Engineer: The target is a bacterial DUF1858 domain-containing protein, with the sequence METLEDYLNRGIKEIIDSHPQVMDILNDYGIGCGACDVGTCLLKDIVSLHPISKEQEQALMNRIAAVL

The starting minibinder is SLEERREKRRLIREVKRKLEEAKRVVEEARKRGADPDKVKMGEHIIAELEGLLRKIEESPEPHLEELRLVIRSLDRIIELFRN

Structure prediction before any mutation:
Amino acid sequence: METLEDYLNRGIKEIIDSHPQVMDILNDYGIGCGACDVGTCLLKDIVSLHPISKEQEQALMNRIAAVL
Amino acid sequence: SLEERREKRRLIREVKRKLEEAKRVVEEARKRGADPDKVKMGEHIIAELEGLLRKIEESPEPHLEELRLVIRSLDRIIELFRN
Repeated sequence: METLEDYLNRGIKEIIDSHPQVMDILNDYGIGCGACDVGTCLLKDIVSLHPISKEQEQALMNRIAAVL
Repeated sequence: SLEERREKRRLIREVKRKLEEAKRVVEEARKRGADPDKVKMGEHIIAELEGLLRKIEESPEPHLEELRLVIRSLDRIIELFRN
């Protein structure tokens, strides 16, 4: 059984290919098309490098976990 | 307030200095043969932060916390790409 933590260490292209809803969630937080173009970059890195608050990051991660 | 405008200017100067450092470390990583996806990610985020800075500069609002988040993002980029 895979956890959110397992997905955080996965490349973003693989995640979006298997769970397209994640792209919409990322877009809602201002993390846009660049994520699609950097497919081997880890989800955790893409999220942590964007200028969002800790509260926004937690909400983002909760939404992603709900669709995995 | 005058205090908020002064702090805004200080933070903008800091963001500009860190943007230059971030661009430098990403380019040095490219020269070392770093993963092209990682380099592209750094370049994309830097461009987004530059755009955000321009919007903040045009705004009459202080945006102090947003500027602090930008600085933190730039620090994380610099650290990720330094080696």

Analyst: All structures and effects on binding here come from prediction, not from laboratory measurement.

Engineer: In the first round, would L52M and R76E together hurt how this binder sticks to the target?

Analyst: No, likely no real effect, so the starting design remains the parent. In the binder's second helix, Met52 rests on target Pro51, which leucine only grazes. In its third helix, Glu76 loses arginine's hydrogen bond to the backbone of target Ser48. A gain may offset a loss, but the pair doesn't separate them.

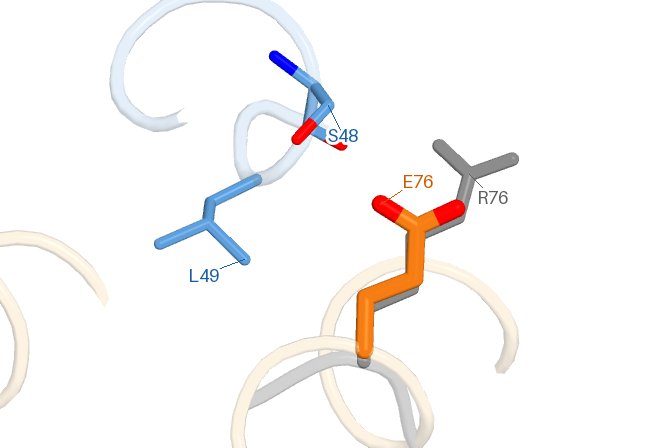
R76E beside target Ser48 and Leu49, with the old side chain gray, the new one orange and target residues blue. These views use one predicted model apiece and draw its polar contacts as dashes; the text counts only contacts that most of the models share.

Engineer: What consequence do M41L and L80K have for binding?

Analyst: Predicted binding becomes stronger, and this variant becomes the parent. Binder Leu41, in the second helix, keeps methionine's contacts with target Val38, Cys41 and Ile46, though not Leu49. In the third helix, position 80 trades a hydrophobic contact with target Leu49 for a salt bridge to target Asp45. That charge pairing is a plausible benefit, but neither change can take the credit alone.

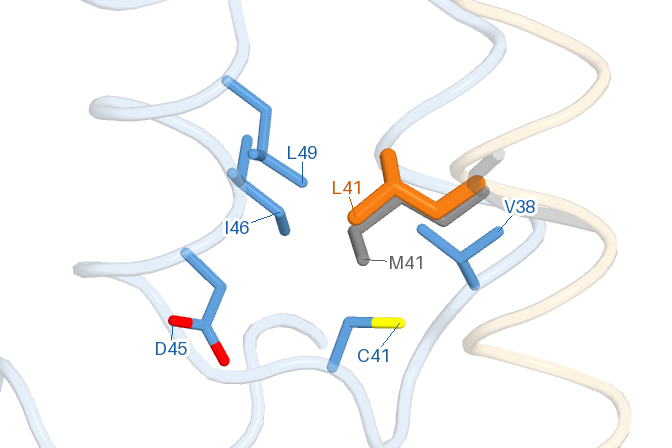
M41L with target Val38, Cys41, Asp45, Ile46 and Leu49.

Engineer: Would the I77V variant be a stronger or a weaker candidate?

Analyst: Neither; it seems equivalent in the prediction, and the parent stays. Valine is one carbon shorter and hardly reaches target Leu49 from the third helix, where isoleucine sits against it. Binder Leu41 picks up contact with that same leucine, which may compensate.

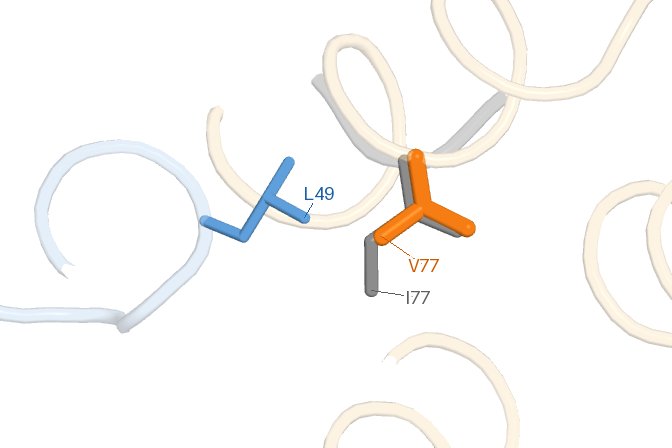
I77V next to target Leu49.

Engineer: Tell me whether L69Y leaves binding better or worse than the parent's.

Analyst: Far worse, by prediction. Binder Leu69, in the third helix, lies across the target loop of Pro51, Ile52 and Ser53. Tyrosine keeps only Pro51, and the binder shifts, losing hydrogen bonds from its Asp35 to target Thr40 and from its Asp37 to the backbone of target Gly39. The ring probably fits this loop poorly, with effects across the interface.

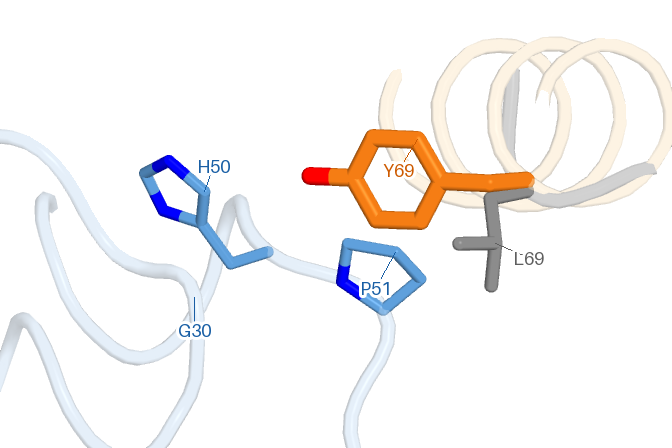
L69Y with target Gly30, His50 and Pro51, the old binder laid onto the new pose.

Engineer: Does the L41W variant lose affinity?

Analyst: Yes, a great deal of predicted affinity is lost. The binder can no longer be placed reliably, so there are no new contacts to interpret. The parent's leucine nestles among target Val38, Cys41 and Ile46, and tryptophan is probably too bulky for that hydrophobic spot.

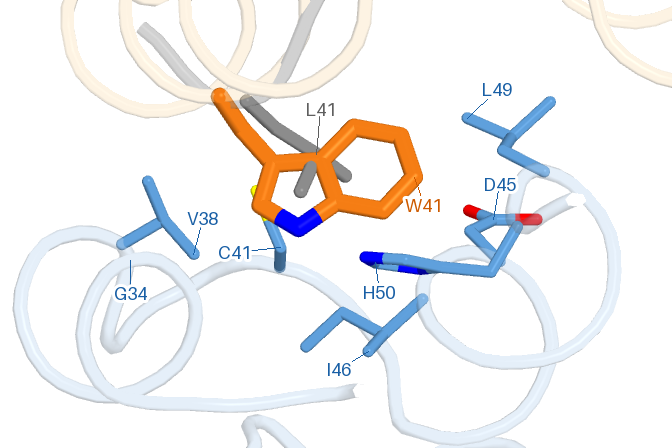
L41W laid onto the parent's pose, with target Gly34, Val38, Cys41, Asp45, Ile46, Leu49 and His50.

Engineer: Does I45A bind more tightly or more loosely than the parent?

Analyst: Much more loosely, as modelled. Binder Ile45, in the second helix, leans on target Leu49 and His50, whereas alanine only brushes Leu49. Binder Leu41 gains contacts, and binder His44 swaps target Gly34 for target Asp37, but these adjustments apparently can't replace the hydrophobic bulk removed.

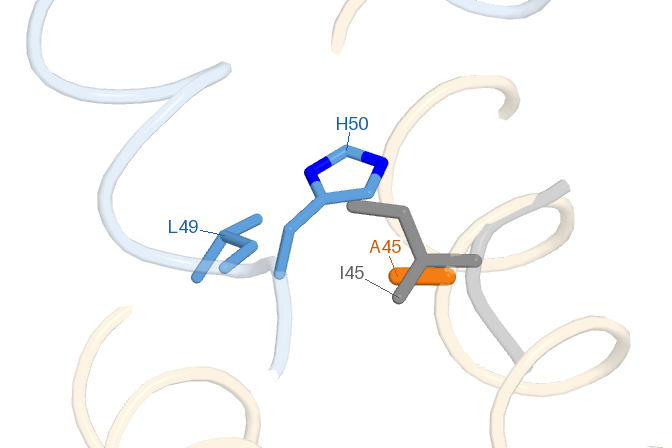
I45A beside target Leu49 and His50.

Engineer: Would K80R hurt binding?

Analyst: Yes, it's predicted to hurt. Arginine keeps the salt bridge to target Asp45 but lacks lysine's snug fit against that residue, and binder Ile77 loses contact with target Leu49. Side-chain shape seems to matter here as well as charge.

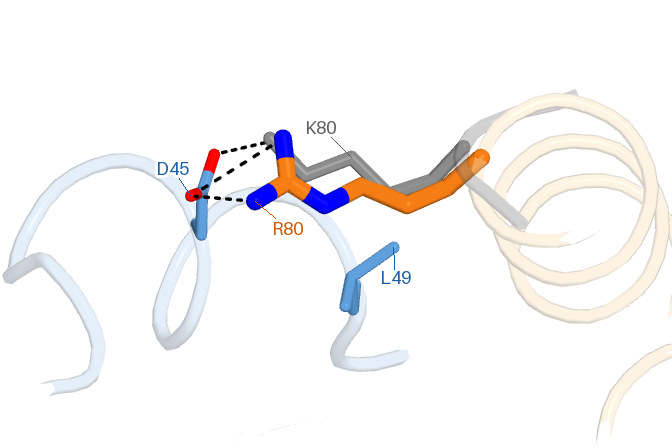
K80R with target Asp45 and Leu49.

Engineer: What do L41A and L49F do together?

Analyst: Predicted binding becomes much weaker, and no dependable arrangement of the complex emerges. Alanine shortens the binder side chain that meets target Val38, Cys41 and Ile46. Phenylalanine enlarges binder Leu49, which sits against target Pro51 from the same helix. A cavity, crowding or both could be responsible.

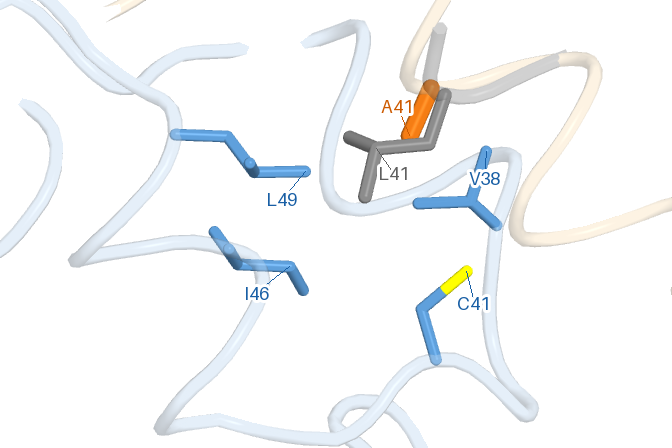
L41A laid onto the parent's pose, with target Val38, Cys41, Ile46 and Leu49.

Engineer: Would R76E by itself make a stronger or a weaker candidate?

Analyst: Far weaker, the prediction suggests. Glutamate touches target Leu49 but can't donate arginine's hydrogen bond to the Ser48 backbone. Farther away, binder Asp35 loses its bond to target Thr40, and binder Asp37 its bond to target Gly39.

Engineer: Why does the first round look different?

Analyst: There it comes with L52M, on a parent with Met41 and Leu80. The cost apparently depends on the surrounding residues, though which ones is unresolved.

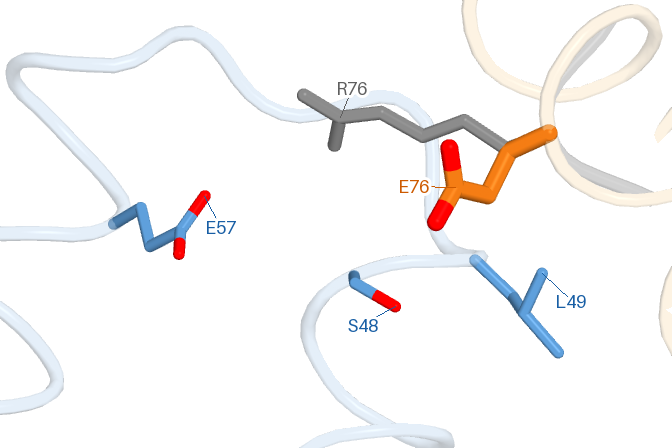
R76E with target Ser48, Leu49 and Glu57.

Engineer: Does R76Q leave binding better or worse?

Analyst: Worse than the parent's, in the prediction, though the drop is smaller than with glutamate. Glutamine can donate hydrogen bonds, but it is shorter than arginine and only skims target Ser48 and Leu49. Binder Ile77 also parts from target Leu49. Being neutral may make glutamine less disruptive than an acid, without supplying the reach.

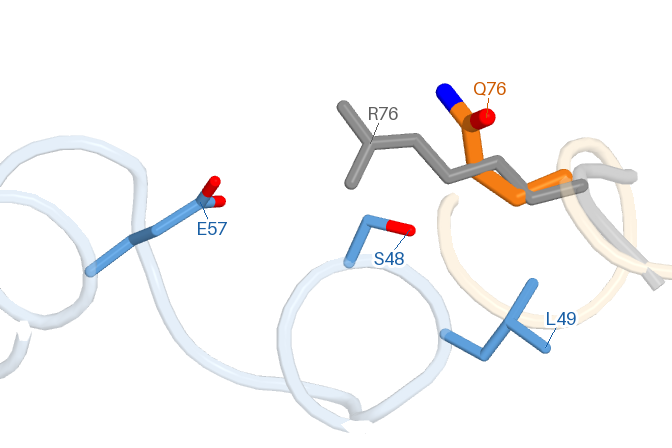
R76Q with target Ser48, Leu49 and Glu57.

Engineer: Does the variant with K38R and L69K lose affinity?

Analyst: Yes, predicted affinity falls sharply. Position 38, in the binder's second helix, goes from grazing target Cys41 to grazing target Asp45. Lys69 keeps leucine's three loop contacts and adds a hydrogen bond to target Gln56, while binder Arg76 gains a salt bridge to target Glu57. The contacts don't explain the loss. Partly burying a charge at 69 might be costly, but neither change is isolated.

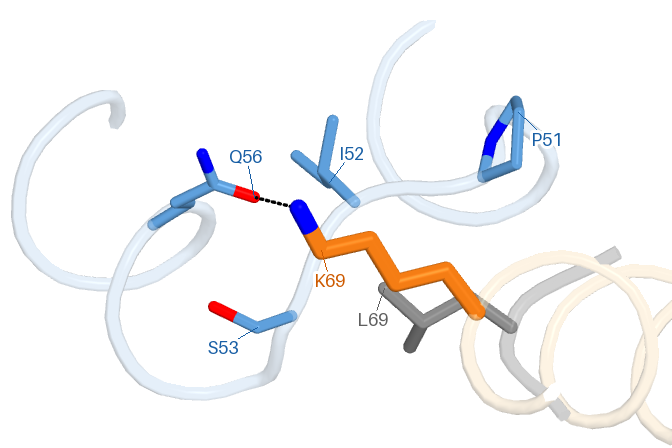
L69K with target Pro51, Ile52, Ser53 and Gln56.

Engineer: With R72D and S73L, does the binder hold more tightly or more loosely?

Analyst: Far more loosely, by prediction, and its position on the target becomes uncertain. Both changes are in the third helix. Binder Arg72 has only a glancing contact with target Lys54, but binder Ser73 hydrogen-bonds to the backbone of target Leu49 and fits against Pro51. Leucine lacks that hydroxyl and needs more room. That makes it a likely suspect, although the charge reversal at 72 may contribute.

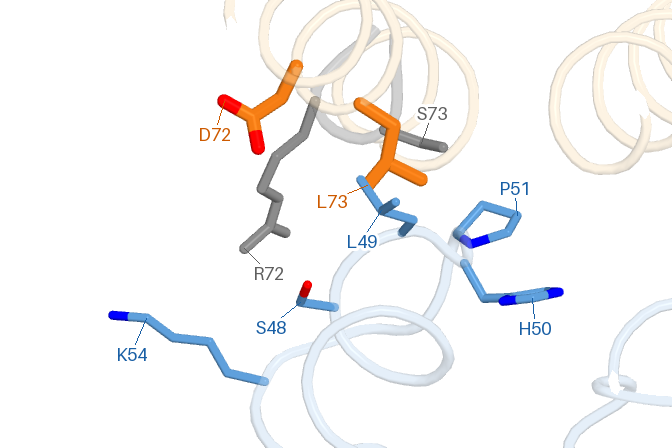
S73L and R72D with target Ser48, Leu49, His50, Pro51 and Lys54.

Engineer: Would S73Y hurt binding?

Analyst: Yes, it's predicted to hurt badly. Again, no trustworthy binding position emerges. Tyrosine has a hydroxyl, but at the far end of a large ring, where it is unlikely to reproduce serine's bond to the target Leu49 backbone. Like the leucine variant, this suggests there is little room beside target Pro51.

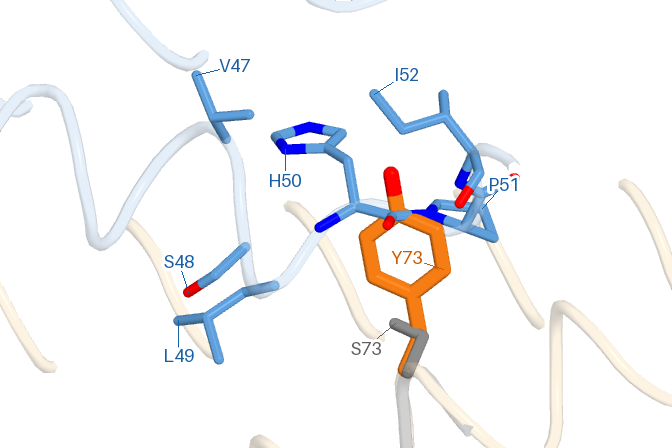
S73Y laid onto the parent's pose, with target Val47, Ser48, Leu49, His50, Pro51 and Ile52.

Engineer: What consequence does R76Y have?

Analyst: Computed binding becomes much weaker. Tyrosine rests against target Ser48 without making the backbone hydrogen bond. Binder Asp37 also loses close contact with target Thr40, as does binder Ile77 with target Leu49. All three replacements at 76 lose arginine's bond, which points to the value of a long, flexible donor on this parent.

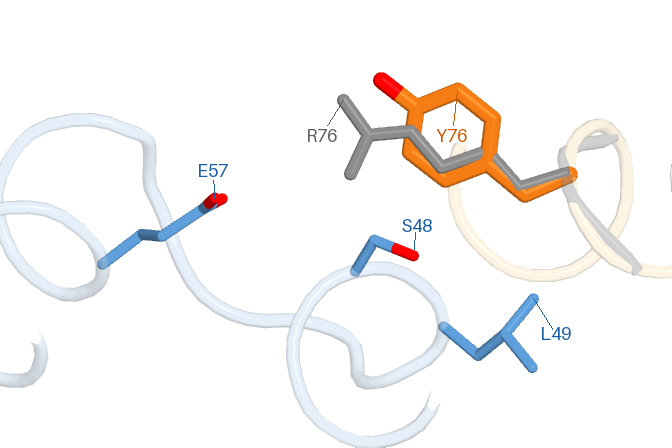
R76Y with target Ser48, Leu49 and Glu57.

Engineer: Would D37Q with I77W be a stronger or a weaker candidate?

Analyst: Much weaker, it seems from the prediction, which can't settle how the two proteins meet. Binder Asp37, early in the second helix, hydrogen-bonds to the backbone of target Gly39 and Thr40 and to the Thr40 side chain. A longer, uncharged glutamine may not fit that network. Tryptophan at 77 may also crowd target Leu49, so the blame can't be assigned.

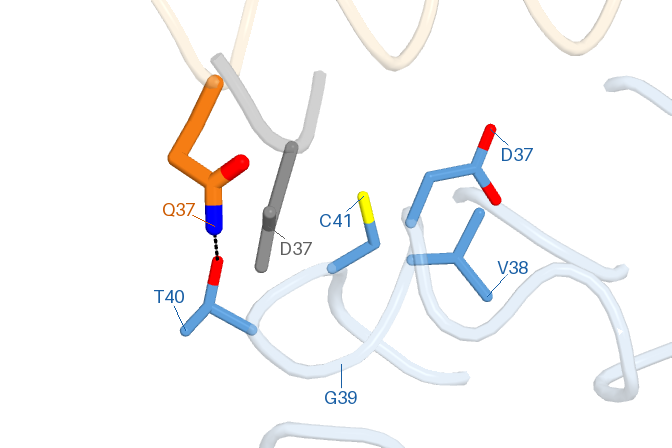
D37Q with target Asp37, Val38, Gly39, Thr40 and Cys41.

Engineer: Tell me whether L41K and L69A leave binding better or worse.

Analyst: Far worse, as computed, with no convincing docked structure. Lysine brings a charge to the binder position facing target Val38, Cys41 and Ile46. Alanine removes most of the side chain covering target Pro51, Ile52 and Ser53. Either could undermine a hydrophobic anchor.

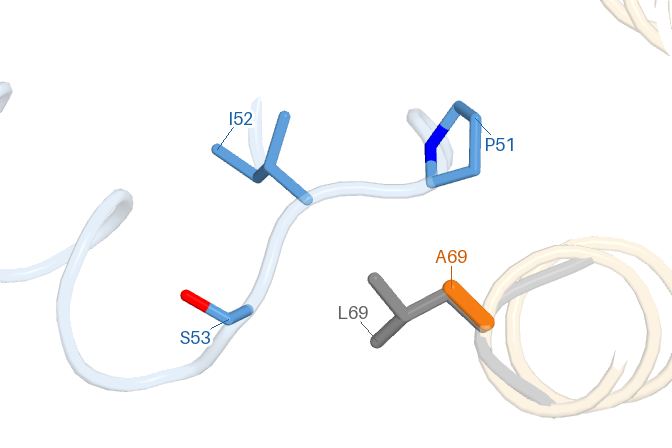
L69A laid onto the parent's pose, with target Pro51, Ile52 and Ser53.

Engineer: Does the K38M variant lose affinity?

Analyst: No, it gains predicted affinity and becomes the parent. Binder Lys38 hardly touches target Cys41, while methionine settles against it. An uncharged, flexible side chain probably suits that cysteine better, extending the hydrophobic patch around binder Leu41. Binder Arg76 also fits more closely against target Ser48, and binder Lys80 loosens against target Asp45 while keeping its salt bridge.

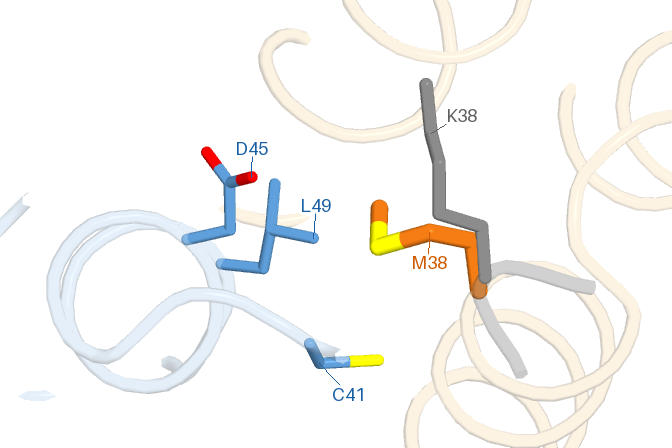
K38M with target Cys41, Asp45 and Leu49.

Engineer: Which design is best overall?

Analyst: The one carrying M41L, L80K and K38M. It is predicted to bind far better than the start, with a confidently modelled interface. Its sequence is SLEERREKRRLIREVKRKLEEAKRVVEEARKRGADPDMVKLGEHIIAELEGLLRKIEESPEPHLEELRLVIRSLDRIIEKFRN

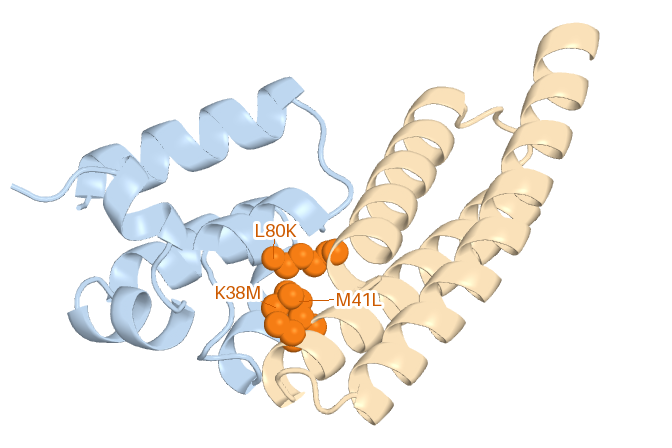
The final complex, with the target pale blue, the binder pale orange and side chains that differ from the start as orange spheres.

Engineer: What does this target want from a binder?

Analyst: The predictions favor medium-sized hydrophobic side chains over its nonpolar surface. That means binder Met38 against target Cys41, binder Leu41 among target Val38, Cys41 and Ile46, binder Ile45 on target Leu49 and His50, and binder Leu69 across the target's Pro51 loop. Binder position 77 accepts isoleucine or valine.

Around these, they favor polar groups with the right reach. Binder Ser73 and Arg76 bond to the backbone of target Leu49 and Ser48 respectively, and lysine suits binder position 80 better than arginine opposite target Asp45. Binder Asp35 and Asp37 hold the target's Gly39 and Thr40 loop, though neither is changed on its own.

They argue against large rings at binder positions 41, 69, 73 and 76, shrinking Ile45, and replacing Arg76 in this background. Charges or alanines at 41 and 69 also look risky, though that evidence comes only from paired changes.